# Changes to a minibinder against a Nitrospirillum blue copper protein

The target is a blue (type 1) copper domain-containing protein from Nitrospirillum.

Target sequence: MPSHKAFFALVMAAGMTTVFVAGQGQAATIVVIEKDRALAPTHLQIVQGDTVVFRNEDGMPHRLTLRAAGRTWSLDIQRQGQERTQDFAEAGHIDVMCDFHPQMTMTIDVVKDIPGQAPGRY

Starting binder sequence: SQNEEDGKRLAKAFKIFLETDDDNALEEILTVVMGNPRIKGFVFAQGDDLTTDEVIEEVEKYLKENGFLQ

Computed backbone of the complex, before any changes:
């Protein structure tokens, strides 16, 4: 009966001692910071399946609206310190803006692969 | 009028927010504020960098000054 930890040991023969938990080669999580009525970074390139966490580090509330390929949706409102998570399963271009601060924008490009990255996101 | 309707809507959401501290009530407050130029101009007269508490304080002032709160 292999547990998740026993699976690590079985997969990680002695010569492969750096076996990662089940997330190896899986989606990355990227944090976008909301501060000074701005998004940082203002442009982000990610891979299909990656997750973005939007963290409000301002004292004022923010509500982010995303627009992609004729679809528009809003995340729940964020008070100071609150995070909202968005998964990006499809390649494409996303425009992000705050509903309360029109100058507060960024773009996200979701690609199938990023050249030069290890293909080992299994 | 639209200002009277929005003022009543705002007062209702404000009272719910004070009682519950609910994110949905805060969202309703901000939706009304941002959707009404008179309320928006009042609340953000000093700039758009207000904290949540400061927004609520300005909303309360607006509601009292315009007869929507006691």
């Amino acid at each position: 009966m292999p547990s998740h930890k026993a699976f690590f040991a079985l997969v990680m023969a002695a010569g492969m001692t750096t076996v990662f938990v089940a997330g190896q080669g899986q989606a990355a999580t990227i944090v976008v910071i909301e501060k000074d009525r701005a998004l940082a970074p203002t442009h982000l390139q990610i891979v299909q399946g990656d997750t973005v966490v939007f963290r409000n580090e301002d004292g004022m509330p923010h509500r982010l609206t995303l627009r992609a390929a004729g679809r528009t949706w809003s995340l729940d409102i964020q008070r100071q310190g609150q995070e909202r998570t968005q998964d990006f399963a499809e390649a494409g271009h996303i425009d992000v803006m705050c509903d309360f601060h029109p100058q507060m924008t960024m773009t996200i490009d979701v690609v199938k692969d990023i050249p030069g990255q290890a293909p080992g996101r299994y | 009028s639209q200002n009277e309707e929005d003022g009543k809507r705002l007062a209702k959401a404000f009272k719910i927010f004070l009682e519950t501290d609910d994110d949905n009530a805060l969202e309703e407050i901000l939706t009304v504020v941002m959707g009404n130029p008179r309320i928006k101009g009042f609340v953000f007269a000093q700039g758009d960098d207000l904290t949540t508490d400061e927004v609520i304080e300005e909303v309360e002032k607006y509601l009292k000054e315009n007869g929507f709160l006691q």

All structures and binding effects described here are computed, not measured.

## D22N and M34V

The first mutant combines D22N and M34V, and predicted affinity is about the same. Binder position 22, in a loop, only grazes the target's Arg79 as either Asp or Asn. On helix 2, the shorter valine still reaches the target's Phe100, as methionine does. With the contacts essentially unaltered, the starting design remains the best so far.

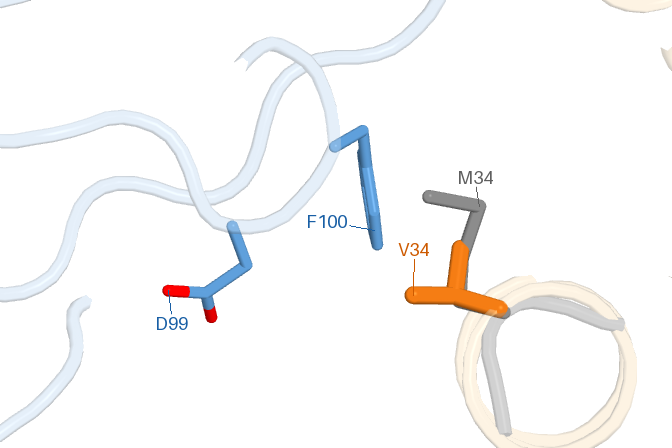
M34V beside the target's Asp99 and Phe100, with the old side chain in gray, the new one in orange and target residues in blue. Each close-up shows one of several predicted models, with close polar atoms joined by dashes; a bond that most other predictions lack is treated as absent in the text.

## M34F

M34F alone is predicted to impair binding. The binder's Met34 rests against the target's Phe100, but with phenylalanine there the model cannot place the binder reliably. A rigid ring may be harder to accommodate than a flexible methionine in this particular background. The change is set aside.

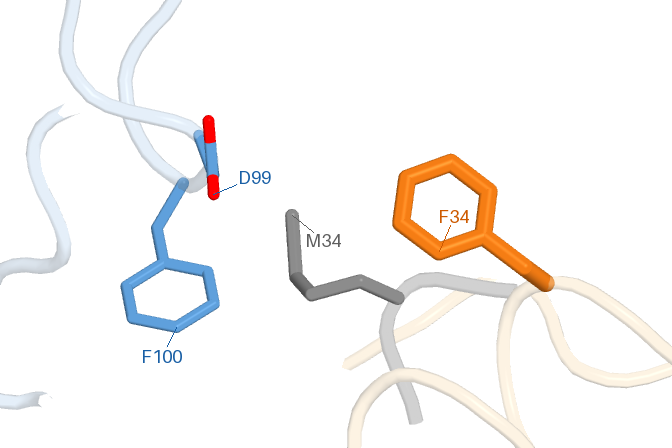
M34F laid onto the earlier design's pose, near the target's Asp99 and Phe100.

## D49V and T51L

With the loop changes D49V and T51L, predicted affinity is lower. The binder's Asp49 lies against the target's Arg37 and Met60, and its Thr51 against the target's Gly59. The mutant has no dependable binding geometry. Removing a carboxylate next to an arginine is a plausible cost, though either change could be responsible, and neither is kept.

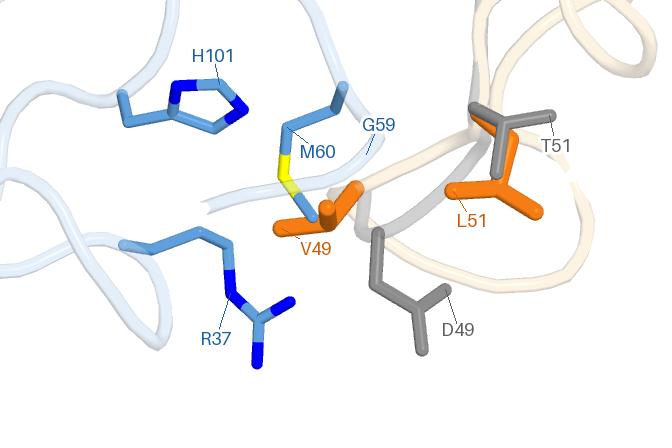
D49V and T51L laid onto the earlier design's pose, with the target's Arg37, Gly59, Met60 and His101.

## L30V and D49E

Pairing L30V with D49E is computed to be unfavorable. Leu30, on the binder's helix 2, sits among the target's Pro61, Ile77 and Phe100, a hydrophobic patch that valine may be too short to cover. Glutamate at binder position 49 retains the charge but holds it farther out. The mutant's placement is too uncertain to tell which matters, and the starting design stays.

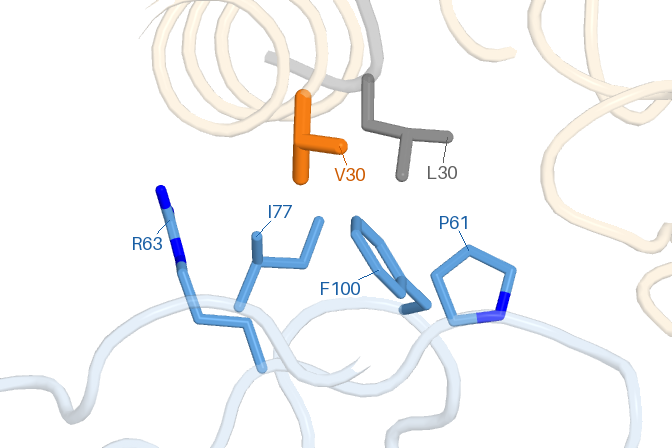
L30V among the target's Pro61, Arg63, Ile77 and Phe100.

## T52L

T52L, on helix 4, is predicted to improve binding greatly. Threonine only skims the target's Gly59, Met60, Pro61 and Arg79. Leucine settles against Pro61, and its backbone forms a hydrogen bond with that of Gly59. The larger nonpolar side chain probably seats this stretch of the binder closely enough for the main chains to pair.

Other contacts shift too. The binder's Asp23, Glu27 and Phe44 gain packing against the target's Ile77, Arg63 and Met60, respectively, and Glu27 is no longer close to the like charge of the target's Asp76. The binder's Phe17 eases off the target's Arg79, and Asp23 loses its hydrogen bond to the target's Gln82. This becomes the best design so far.

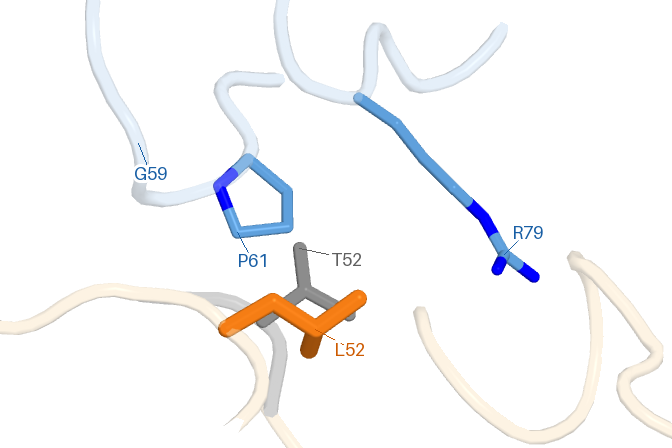
T52L beside the target's Gly59, Pro61 and Arg79.

## L50W

Predicted affinity decreases sharply with L50W. Leucine in this binder loop is only in marginal contact with the target's Gly59 and Met60, whereas tryptophan lies against Met60 and Pro61. However, the binder's Phe44 loses Met60, and its Asp49 loses a salt bridge to the target's Arg37. The indole seems to win its contacts at the expense of more useful ones, so Leu50 stays.

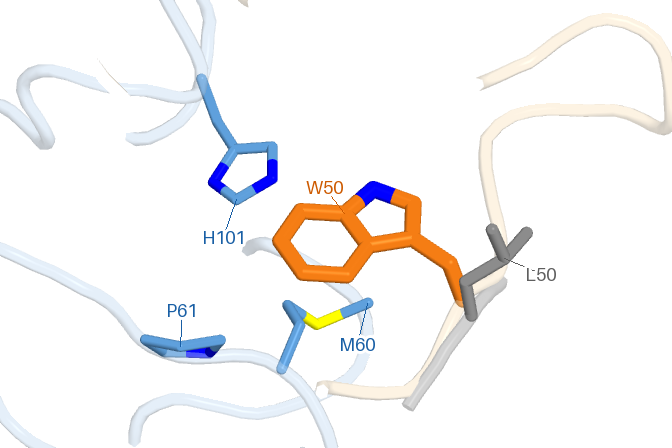
L50W with the target's Met60, Pro61 and His101.

## L26Q and D49M

The mutant carrying L26Q and D49M is much less likely to bind, by the model. Leu26, on the binder's helix 2, leans on the target's Ile77 and Arg79, while the binder's Asp49 pairs with the target's Arg37. One change makes a hydrophobic contact polar and the other removes a charge. Either could explain why no convincing complex emerges, and both are dropped.

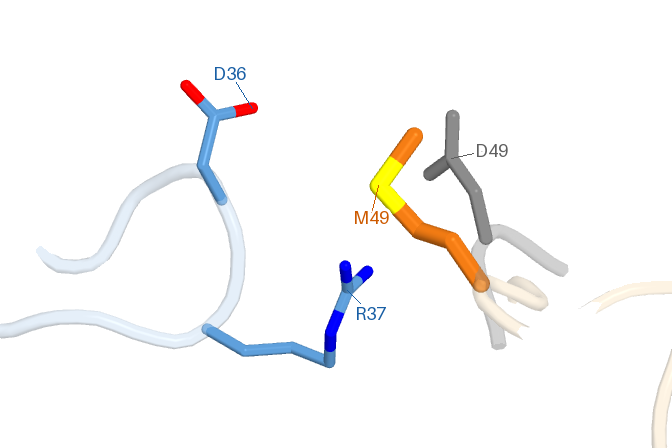
D49M laid onto the earlier design's pose, near the target's Asp36 and Arg37.

## N24D and M34K

Together, N24D and M34K are computed to be strongly unfavorable. Both sit on the binder's helix 2, where Asn24 has no lasting contact with the target and Met34 meets the target's Phe100. A charged lysine against that ring is the likelier problem, but the changes are not separated and the mutant's orientation is unresolved. Neither goes forward.

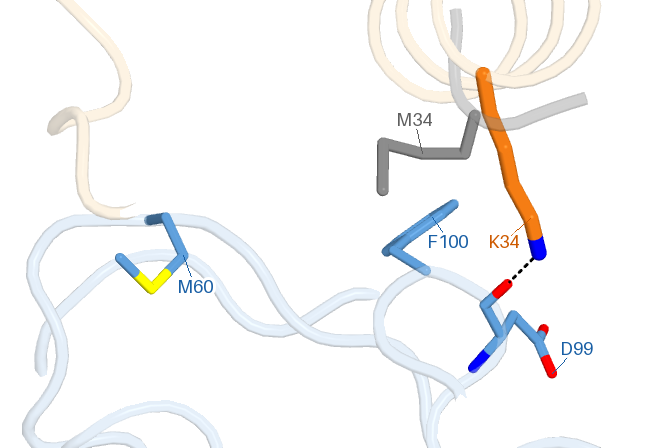
M34K near the target's Met60, Asp99 and Phe100.

## D49A and L52F

Predicted affinity is far lower for D49A with L52F. Alanine cannot make the salt bridge to the target's Arg37, and phenylalanine may sit less comfortably than leucine against the target's Gly59 and Pro61. These are inferences from the old contacts, since the model settles on no clear arrangement for the mutant. The binder keeps Asp49 and Leu52.

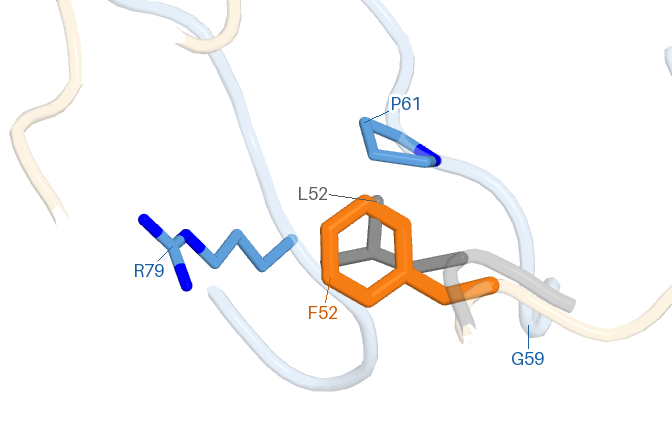
L52F laid onto the earlier design's pose, beside the target's Gly59, Pro61 and Arg79.

## D49Y and L52W

At the same positions, D49Y and L52W are predicted to impair binding severely. Tryptophan preserves the backbone hydrogen bond to the target's Gly59 and the contact with Pro61. Tyrosine trades the salt bridge to the target's Arg37 for packing against its Asp36, and the binder's Asp48 takes over the pairing with Arg37.

The binder's Leu26 and Val55 also reach the target's Pro61 and Met60, respectively, while its Phe44 leaves Met60. These exchanges do not readily explain so large a penalty. The T52L mutant remains the best design so far.

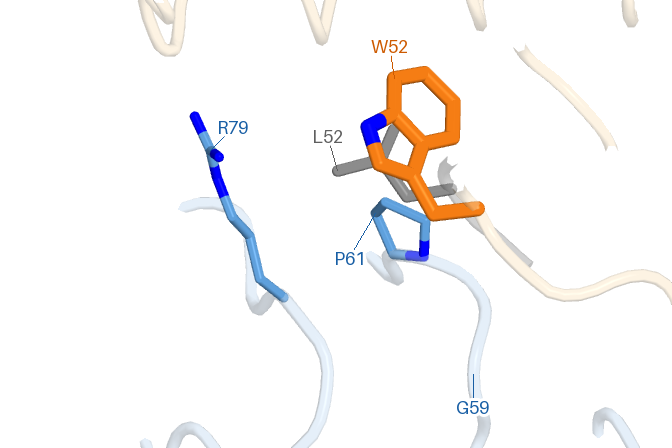
L52W beside the target's Gly59, Pro61 and Arg79.

## M34F and Y62F

When M34F is combined with Y62F, predicted affinity increases. Where methionine contacts only the target's Phe100, the binder's Phe34 spans Met60, Phe100 and His101. The binder's Leu30 also gains contact with Met60, as its Phe44 loses it. Position 62, on helix 4, stays clear of the target with either ring.

M34F alone is computed to be unfavorable in the starting design, so context matters. Leu52 may seat the binder in a way that makes room for the ring, or Phe62 may help indirectly through the fold. Both changes are carried forward.

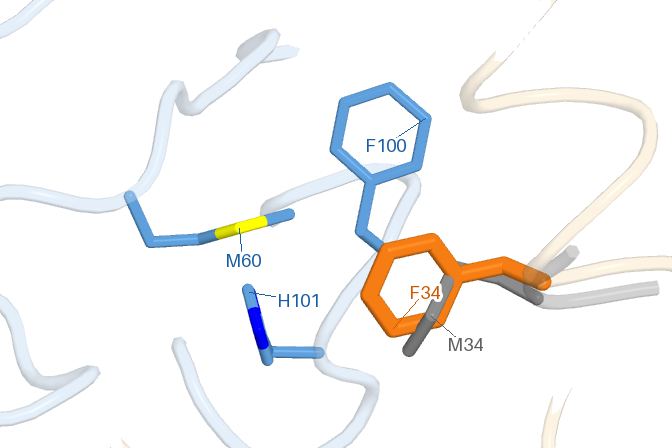
M34F with the target's Met60, Phe100 and His101.

## L26D

L26D makes the design far less likely to bind, by the model. The binder's Leu26 covers the target's Ile77 and Arg79, and with aspartate there no trustworthy complex is found. Although an arginine is close by, this position appears to need nonpolar surface more than a complementary charge, which also fits the mutant containing L26Q. Leucine is retained.

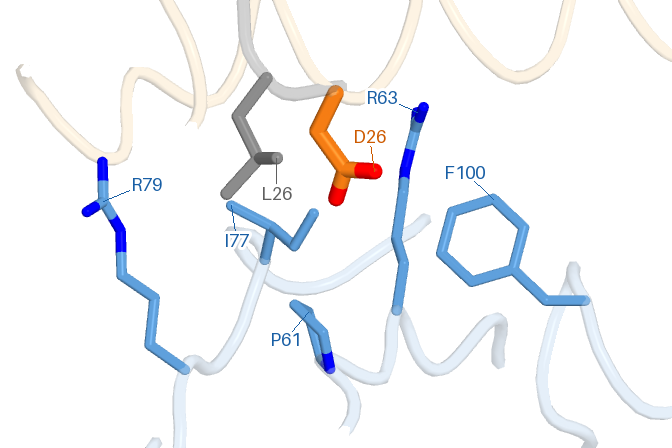
L26D laid onto the earlier design's pose, with the target's Pro61, Arg63, Ile77, Arg79 and Phe100.

## D21Y

The loop change D21Y is computed to be highly unfavorable. The binder's Asp21 holds the target's Arg79 through both a backbone hydrogen bond and a salt bridge. Tyrosine keeps the hydrogen bond and lies against the arginine, but has no charge to offer. That points to the salt bridge as the important loss, and Asp21 stays.

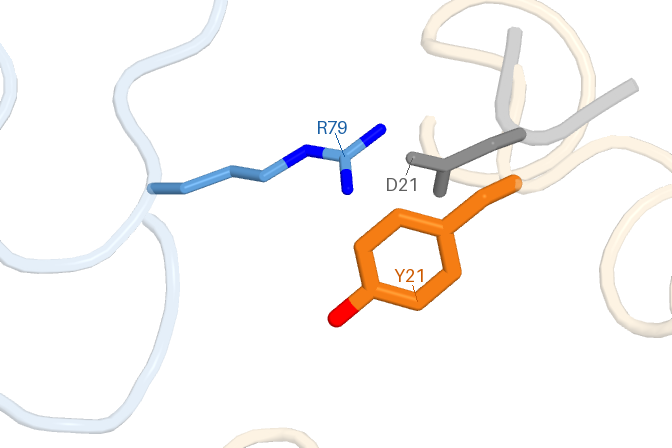
D21Y next to the target's Arg79.

## F34W

With F34W, predicted affinity decreases steeply. Tryptophan still meets the target's Phe100 and adds a hydrogen bond to its backbone, but gives up phenylalanine's contacts with Met60 and His101. The binder's Leu30 and Thr51 also come away from the target's Met60 and Gly59, respectively. The larger ring probably fits poorly enough to disturb its neighbors, and it is not adopted.

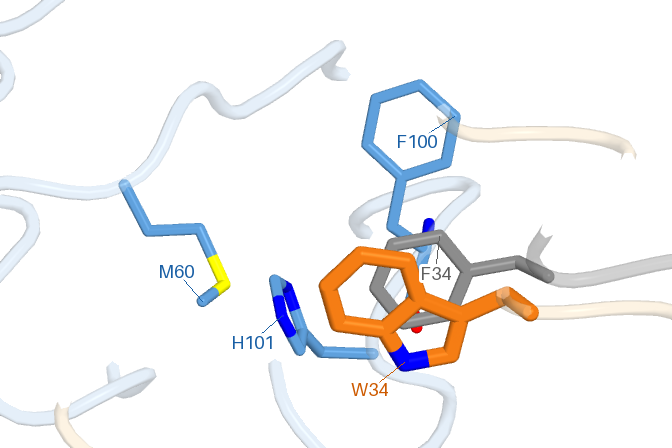
F34W with the target's Met60, Phe100 and His101.

## E27L and V55F

The combination of E27L and V55F is predicted to improve binding. Glu27, on the binder's helix 2, forms a salt bridge with the target's Arg63 and a hydrogen bond to the backbone of its Ile77. Leucine gives up both, but stays against those residues and extends to the target's Phe100. On helix 4, valine at position 55 hardly reaches the target's Met60, whereas phenylalanine rests on it.

Met60 also regains the binder's Phe44 and forms a main-chain hydrogen bond with the binder's Leu50. Against that, the binder's Leu30 and Thr51 lose the target's Met60 and Gly59, and its Asp49 approaches the like-charged target residue Asp36. Broader hydrophobic coverage plausibly outweighs the losses, though neither change can be credited alone. This is now the best design so far.

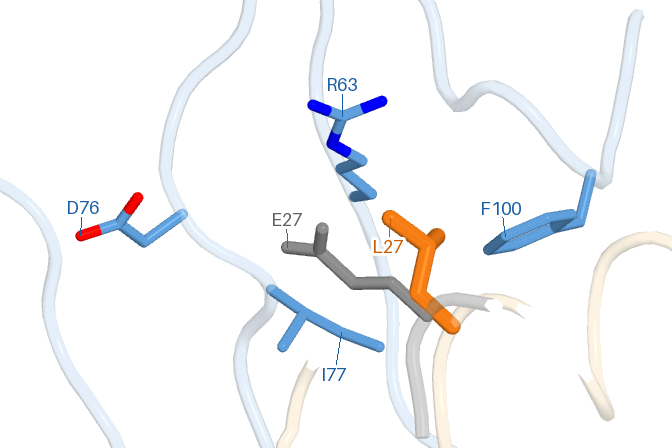
E27L among the target's Arg63, Asp76, Ile77 and Phe100.

## F17Y and F34I

Predicted affinity is much lower when F17Y accompanies F34I. Binder position 17, on helix 1, just brushes the target's Arg79 with either ring. Isoleucine at 34 keeps the target's Phe100 but misses Met60 and His101. Elsewhere, the binder's Leu52 loses contact with Arg79, and its Asp49 moves away from the target's Asp36. The reduced coverage at 34 is the likelier cause, although the added hydroxyl at 17 could contribute. Neither change is kept.

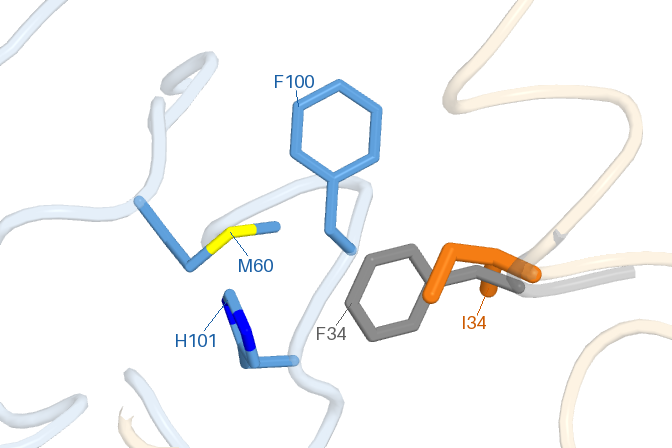
F34I with the target's Met60, Phe100 and His101.

## S1D and Q46K

S1D and Q46K leave predicted affinity essentially unchanged. Both binder positions lie in loops and make no persistent contact with the target before or after, which probably explains why the new charges matter so little. The best design so far stands.

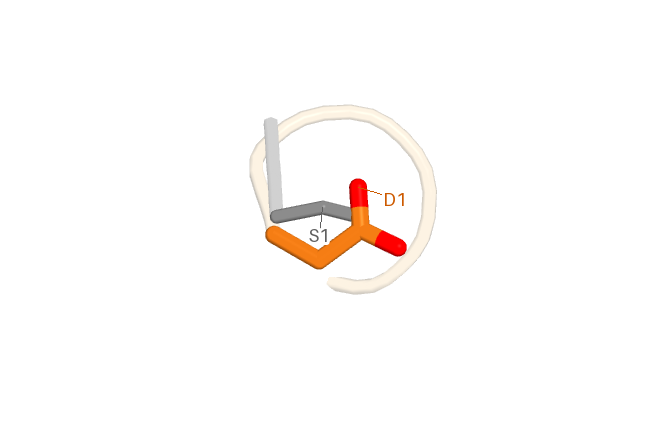
S1D, with no target residue close enough to be drawn.

## D23N and F55G

D23N with F55G is predicted to impair binding greatly. Asp23, on the binder's helix 2, touches the target's Ile77 and forms a salt bridge with its Arg79, which neutral asparagine cannot do. Glycine removes the ring that covers the target's Met60 and may also loosen helix 4. The model cannot position this mutant with any certainty, and either loss might be enough. Both changes are discarded.

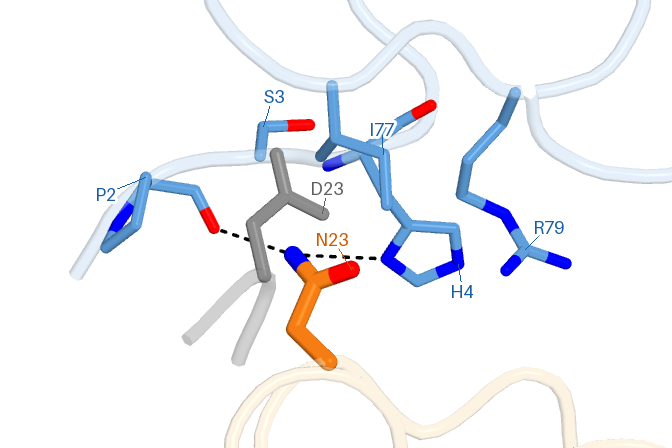
D23N with the target's Ile77 and Arg79, along with its Pro2, Ser3 and His4.

## D22N

On its own, D22N is computed to be roughly neutral. As either aspartate or asparagine, this binder loop residue makes only glancing contact with the target's Arg79. Unlike its neighbors Asp21 and Asp23, it has no salt bridge with the target to lose. The change is not carried forward.

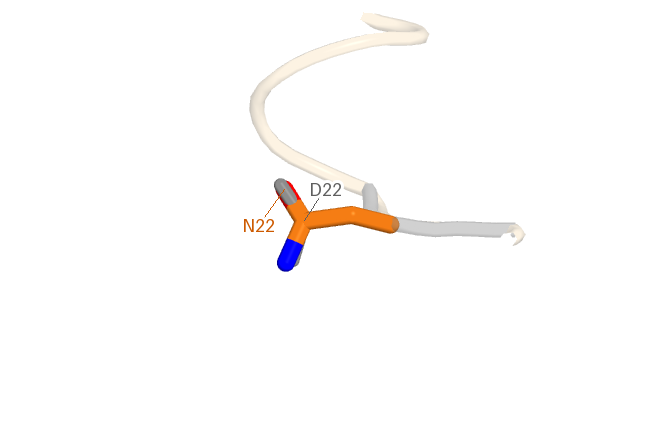
D22N, with no target residue near enough to be shown.

## The design with E27L, M34F, T52L, V55F and Y62F

The best design overall carries these five changes. Its predicted affinity is far higher than that of the starting design, and its interface is modelled with confidence.

Final binder sequence: SQNEEDGKRLAKAFKIFLETDDDNALLEILTVVFGNPRIKGFVFAQGDDLTLDEFIEEVEKFLKENGFLQ

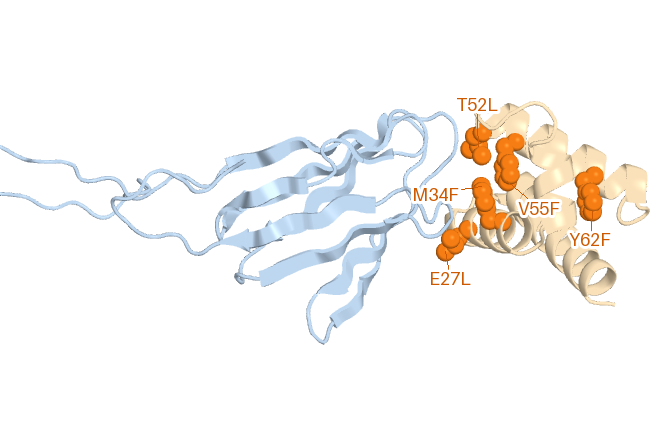
The whole final complex, with the target in pale blue, the binder in pale orange and the side chains that differ from the start as orange spheres.

The predictions favor a binder that lays well-fitted nonpolar side chains across the target's loops. On binder helix 2, Leu26, Leu27 and Leu30 together cover the target's Pro61, Ile77 and Phe100, while Phe34 bridges the target's Met60, Phe100 and His101. The binder's Phe44, Leu50 and Phe55 gather around Met60. Leucine at binder position 52, the clearest single predicted gain, rests on Pro61, and the backbones of positions 50 and 52 hydrogen-bond to those of the target's Met60 and Gly59.

Around this core, the model favors acidic residues that pair with arginines: the binder's Asp21 and Asp23 with the target's Arg79, and its Asp49 with the target's Arg37. The evidence is firmest for Asp21, since the other two are only changed alongside another position. The target's Arg63 appears to accept a nonpolar partner.

The predictions argue against making binder position 26 polar or charged, removing the paired aspartates, or placing tryptophan at 34 or 50. Aromatic rings at 52, and lysine or isoleucine at 34, also look risky, though they appear only in double mutants. At 34 the model favors phenylalanine, but only in designs that also carry Leu52 and Phe62, so side-chain size there is best judged together with the rest of the binder.